# Reading a minibinder interface, side chain by side chain

Our starting design is a 94-residue minibinder that rests its first two helices against a bacterial target, a tetrapyrrole biosynthesis glutamyl-tRNA reductase dimerisation domain-containing protein. All structures and binding effects here are computed, not measured.

Target: MGREQLERELERLANQLETMPASRIDEDVIDRVHETAEQIVALTHGTDRPDTTVLPRVEASALAAQLTVVVRDYRETTTSATDDAAVAQFLTDLRRSLP

Starting design: SEKAEKTEEGLKKLEEFLEKLEKAIEEKDVNQINYYFKIFQAMAIKGPRRLMRVPYKKVDFDAMSDEEFIKEIEELYEKYKKLLEEELEKAKAQ

The two are predicted to dock like this:
């Protein structure tokens, strides 16, 4: 349930970002995607690595790829059902916040 | 002709992103190299699929020294750069 839902939310969000006109992807959208990606990175590394990962801020064309990378890293590292639900919620909240 | 223009635009965006990876390599910023390289690969899968003819090699940041990691990424970067330049020339010729 959780991992399948996570994949579905990621696919939906990535497709939305890839099909948005460039004029609708402003700095606020880039910031929101970056913040969501950082939240997922934090879950992947836990509280033991607060200084370890600086996720680069990327431009509109790379937003879907950035999310795909951090979710993939999360899935390869984490086996927690609670964290799976949190990541899926982060992606859903991000998708709903987009213009 | 619109498809050729969109392909060229996509290739140029990949080229711009590859320049960010190059700068990270020059600075020896291993964390940034790791993220830019992974993001570039993810973008390349959706773009010109010919870029994926460079053999995929999992470069595990945690399994090697920083020097080994940078060297492995630099070798892959050069292969991707060459293929991207070839694809850009093809797109401009259309």
């Amino acid at each position: 349930m959780g991992r399948e839902q996570l994949e579905r939310e990621l696919e939906r969000l990535a497709n939305q970002l890839e099909t948005m006109p460039a004029s609708r992807i402003d700095e606020d959208v880039i910031d929101r995607v970056h913040e969501t990606a950082e939240q997922i990175v934090a879950l992947t590394h836990g509280t033991d690595r607060p200084d370890t990962t600086v996720l680069p801020r990327v431009e509109a064309s790379a937003l879907a790829a950035q999310l795909t990378v951090v979710v993939r890293d999360y899935r390869e590292t984490t086996t927690s059902a609670t964290d799976d639900a949190a990541v899926a919620q982060f992606l859903t909240d991000l998708r709903r916040s987009l213009p | 002709s619109e498809k050729a223009e969109k392909t060229e635009e996509g290739l140029k965006k990949l080229e711009e992103f590859l320049e960010k990876l190059e700068k990270a390599i020059e600075e020896k910023d291993v964390n940034q190299i790791n993220y830019y390289f992974k993001i570039f690969q993810a973008m390349a899968i959706k773009g010109p699929r010919r870029l994926m003819r460079v053999p995929y090699k999992k470069v595990d940041f945690d399994a090697m020294s920083d020097e080994e990691f940078i060297k492995e990424i630099e070798e892959l970067y050069e292969k991707y750069k060459k293929l991207l330049e070839e694809e850009l020339e093809k797109a401009k010729a259309q």

The binder's first helix sits by target V58, S61 and A62. Its second runs from the target loop around P56 across the target helix bearing A65, V69 and D73.

## 1. Y36→V/M43→I

Q: In the binder's second helix, Y36 touches target P56 and M43 touches target A62. Would dropping Y36→V/M43→I from the panel mean missing a better binder?

A: No, drop it; predicted binding declines. Both positions keep their partners, but the binder shifts and its N31 loses a hydrogen bond to the backbone of target V54. Beta-branched residues may suit this helix poorly, though neither replacement can be blamed individually.

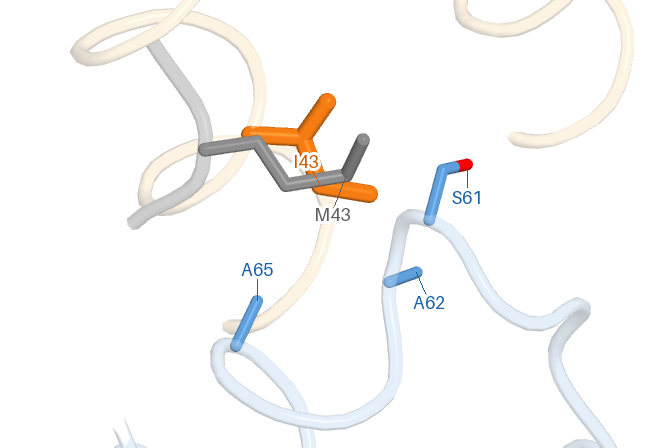
M43→I near target S61, A62 and A65, with the old side chain gray, the new one orange and target residues blue. Each close-up shows one of several predicted models, with close polar atoms joined by dashes; the text follows the consensus of the predictions, so the two can differ.

## 2. K58→L

Q: Binder loop residue K58 grazes target E76. Could you say whether the binder attaches better after K58→L?

A: No, it is predicted to attach less well. Leucine finds no lasting partner, and a weak charge attraction may be lost.

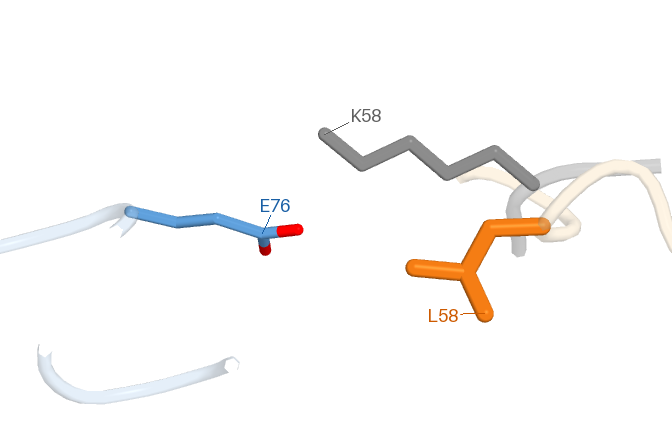
K58→L beside target E76.

## 3. I39→E

Q: I39, midway along the binder's second helix, rests against target Q66 and V69. Is I39→E expected to increase affinity?

A: No; a large decrease is expected. No reliable binding arrangement emerges, plausibly because burying a charge here is costly.

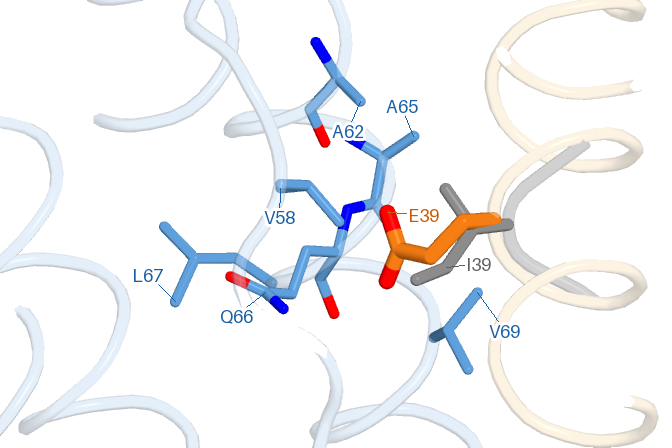
I39→E overlaid on the earlier pose, among target V58, A62, A65, Q66 and V69.

## 4. F17→L

Q: F17, in the binder's first helix, covers target V58 and A62. Would one anticipate F17→L binding less well than the running best?

A: Yes, much weaker binding is predicted. The binder cannot be placed with confidence. Leucine is also hydrophobic, so the ring's size or shape probably matters.

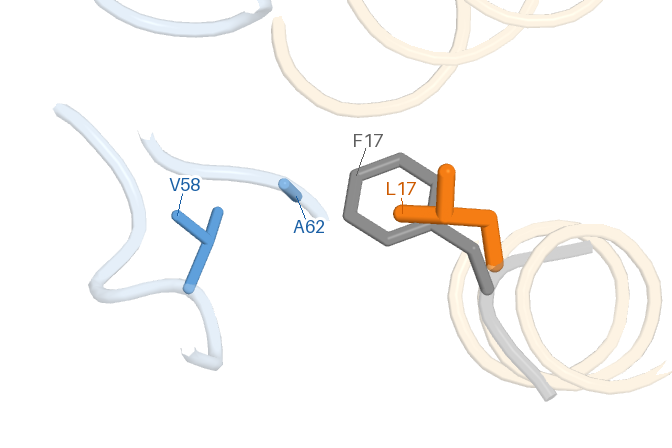
F17→L overlaid on the earlier pose, by target V58 and A62.

## 5. Y35→W

Q: Y35, in the binder's second helix, lies against target L55 and P56. After Y35→W, does the binder bind more or less avidly?

A: More avidly, the prediction suggests, making this the running best. Tryptophan keeps those contacts and adds target V41, V69 and V70. Its larger ring appears to bridge hydrophobic surfaces on the loop and helices. Binder M43 also gains target S61 and A65, while binder I39 loses target V69.

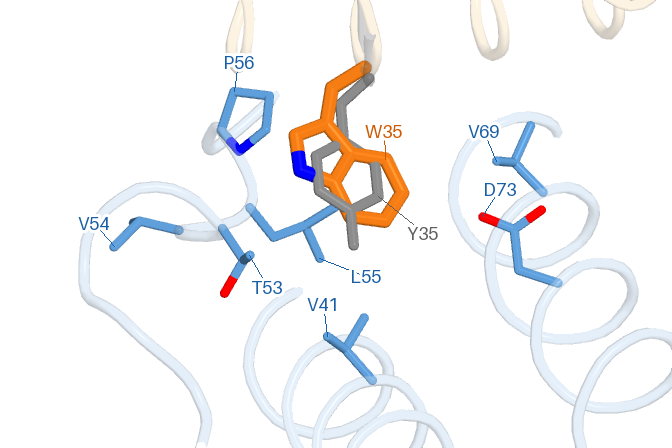
Y35→W among target V41, L55, P56 and V69.

## 6. I39→H

Q: With W35 carried forward, binder I39 touches target A65 and Q66. Would skipping I39→H mean missing a better binder?

A: No; predicted binding falls sharply. Histidine touches target Q66 and V69 and hydrogen-bonds to Q66, which apparently cannot make up for isoleucine's nonpolar fit.

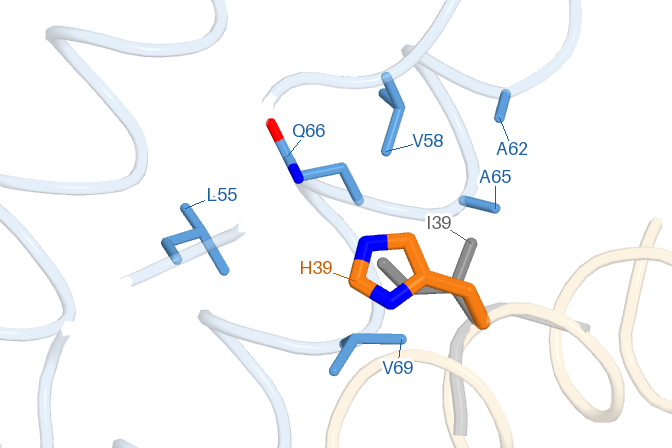
I39→H near target A65, Q66 and V69.

## 7. K13→N/K38→R

Q: The binder's first-helix K13 touches target S61, while its second-helix K38 touches target V69 and salt-bridges to D73. Does it attach better after K13→N/K38→R?

A: Yes, it is predicted to attach better, and both replacements join the running best. The same partners remain, although R38 now approaches the positively charged target R72. These contacts do not explain the gain or show which replacement supplies it.

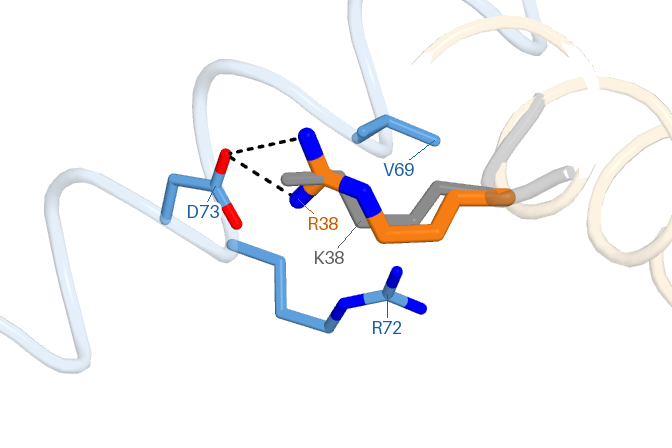
K38→R beside target V69, R72 and D73.

## 8. R38→V

Q: Binder R38 leans on target V69 and pairs with D73. Is R38→V expected to increase affinity?

A: No; a steep decrease is expected, with no dependable placement on the target. Short, uncharged valine cannot form the salt bridge, a likely cause.

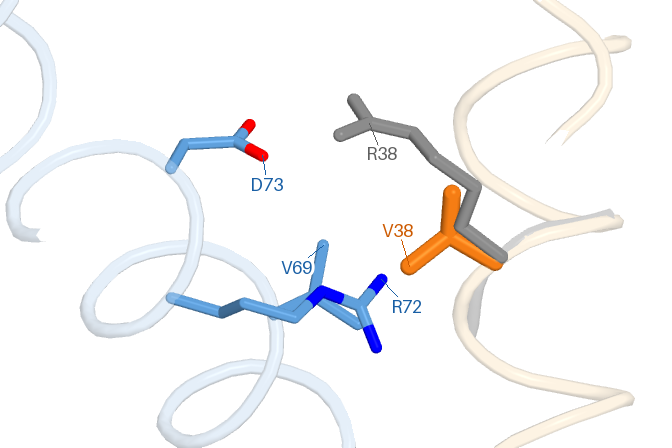
R38→V overlaid on the earlier pose, by target V69, R72 and D73.

## 9. N31→K

Q: N31, early in the binder's second helix, now touches target T52. Is the N31→K variant predicted to bind less well than the running best?

A: No, comparable binding is predicted, so N31 stays. Lysine keeps that contact and adds a salt bridge to target D51, perhaps too exposed to water to contribute much.

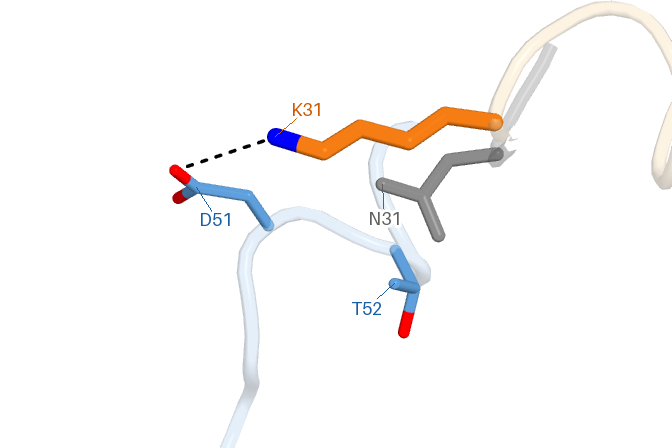
N31→K beside target D51 and T52.

## 10. N13→K/W35→Y

Q: Binder N13 touches target S61, and binder W35 spans target V41, L55, P56, V69 and V70. After N13→K/W35→Y, is binding more or less avid?

A: Far less avid, as modelled. Lysine retains target S61, while tyrosine meets only target T53, L55 and P56. Losing tryptophan's reach is a likely factor given candidate 5, though position 13 may contribute.

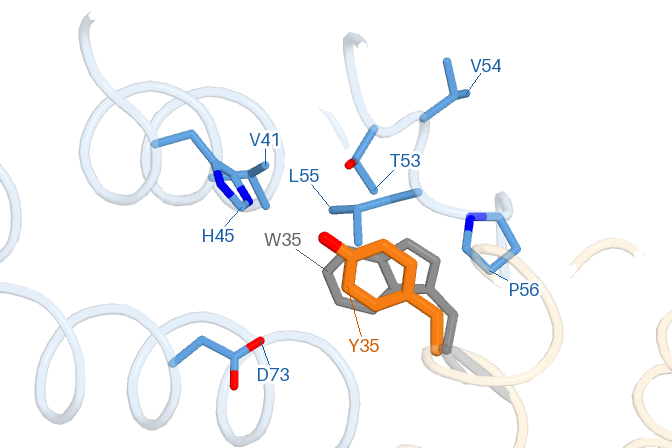
W35→Y among target V41, T53, L55 and P56.

## 11. K46→F

Q: Binder loop residue K46 now just brushes target T68. Would leaving out K46→F cost us a better binder?

A: No, predicted binding is about the same, and K46 stays. Phenylalanine settles against target T68 and R72, but the added contact brings no evident benefit.

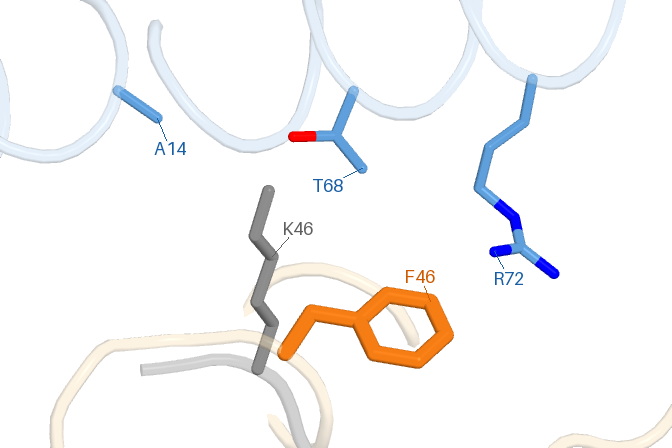
K46→F near target A14, T68 and R72.

## 12. I39→L

Q: Binder I39 sits against target A65 and Q66. Could you say whether I39→L improves attachment?

A: No, modelled attachment is much poorer. Leucine keeps both partners, although binder M43 loses target A65. Since leucine differs from isoleucine only in branching, this site seems to select for shape.

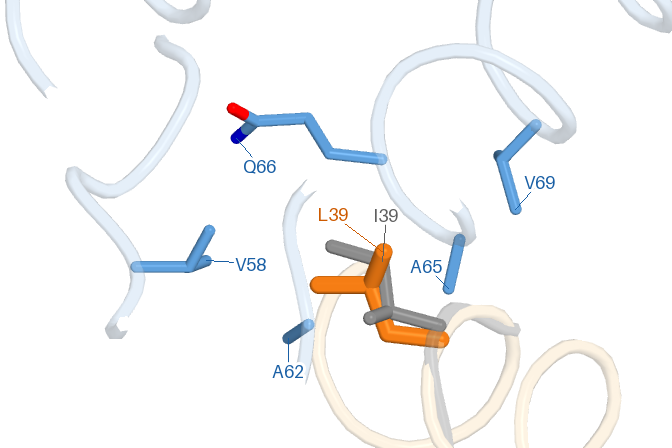
I39→L among target A62, A65, Q66 and V69.

## 13. N31→K/Q32→A

Q: Binder N31 touches target T52, and its helical neighbor Q32 touches target P56. Is N31→K/Q32→A expected to raise affinity?

A: No; a large drop is expected. K31 has no stable partner and A32 only skims target T52. The binder shifts, breaking its K20 salt bridge to target E59 and its I39 contact with target A65. Because N31→K alone looks neutral, suspicion falls on Q32→A or the combination.

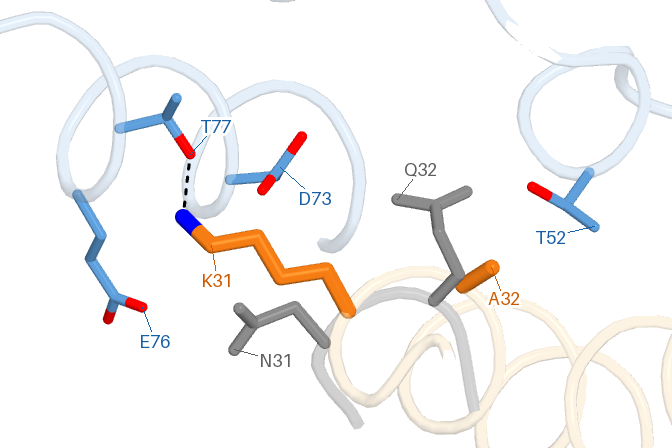
N31→K/Q32→A, with the old binder overlaid on the new pose, near target T52, D73, E76 and T77.

## 14. Q32→P/P48→F

Q: Binder Q32 rests on target P56, and binder loop residue P48 grazes target E18. Would one anticipate Q32→P/P48→F binding less well than the running best?

A: Yes, weaker binding is predicted. Neither new residue holds a contact, and binder M43 loses target S61. Proline may disturb the helix, but the replacements' effects cannot be separated.

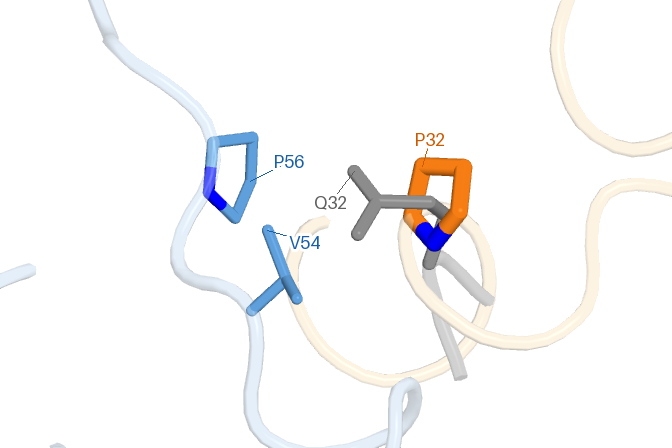
Q32→P beside target V54 and P56.

## 15. M43→Y/G47→S

Q: Binder M43 lies across target S61, A62 and A65, while binder loop residue G47 brushes target E18. After M43→Y/G47→S, is binding more or less avid?

A: Much less avid, by prediction. Tyrosine keeps only target S61, and serine has no persistent contact. A rigid ring may fit worse than flexible methionine, although losing glycine could also strain the loop.

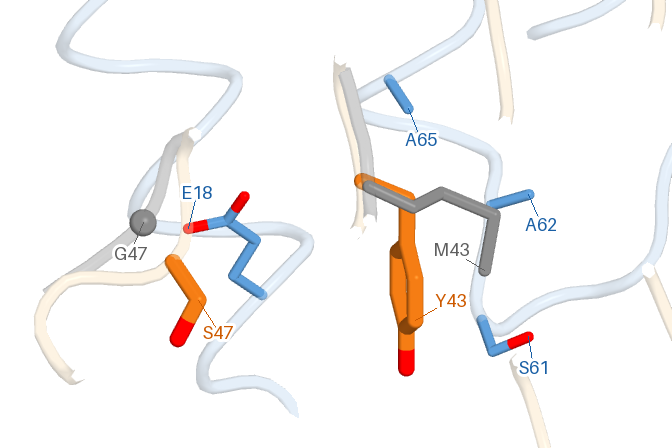
M43→Y/G47→S near target E18, S61, A62 and A65.

## 16. K46→N

Q: Binder K46 makes glancing contact with target T68. Would dropping K46→N mean missing a better binder?

A: No, computed binding is about the same, so the running best stands. Asparagine hydrogen-bonds to target R72, perhaps merely trading away a similar bond to water.

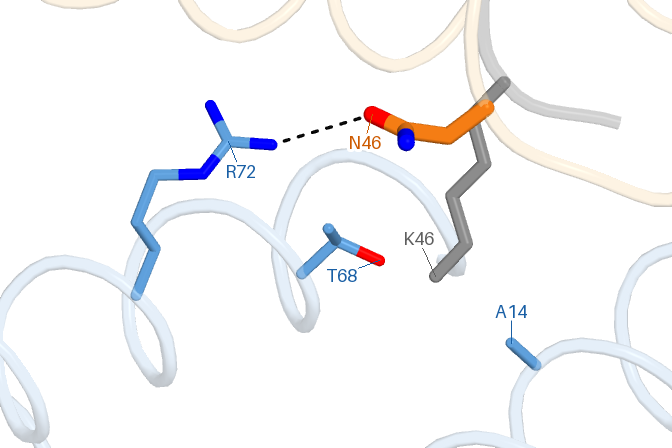
K46→N near target A14, T68 and R72.

## What this target wants

The overall best is candidate 7, which carries K13→N/Y35→W/K38→R. Its interface is confidently modelled, and it is predicted to bind far better than the start.

Final design: SEKAEKTEEGLKNLEEFLEKLEKAIEEKDVNQINWYFRIFQAMAIKGPRRLMRVPYKKVDFDAMSDEEFIKEIEELYEKYKKLLEEELEKAKAQ

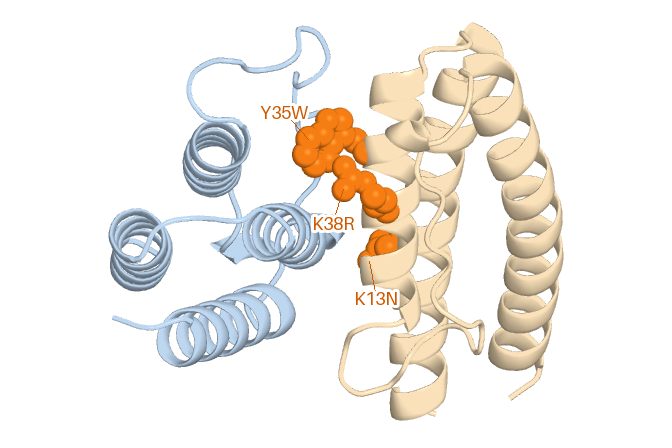
The final complex, with the target pale blue, the binder pale orange and side chains that differ from the start as orange spheres.

The predictions favor a closely fitted hydrophobic center. That means tryptophan at binder position 35, reaching from target L55 and P56 to V41, V69 and V70. It also means phenylalanine at 17 over target V58 and A62, and isoleucine at 39 against target A65 and Q66.

Beside this center, they favor a long, positive side chain at binder position 38 facing target D73, with arginine's advantage seen only alongside binder N13. Keeping binder Q32, Y36 and M43 looks sensible, though that evidence comes from paired replacements, and binder K58 is preferred over leucine.

The predictions argue against leucine at binder position 17, valine at 38, and glutamate, histidine or even leucine at 39. Single replacements at 31 and 46 add contacts with no clear predicted gain, so preserving the central fit appears to matter more than adding contacts at the edges.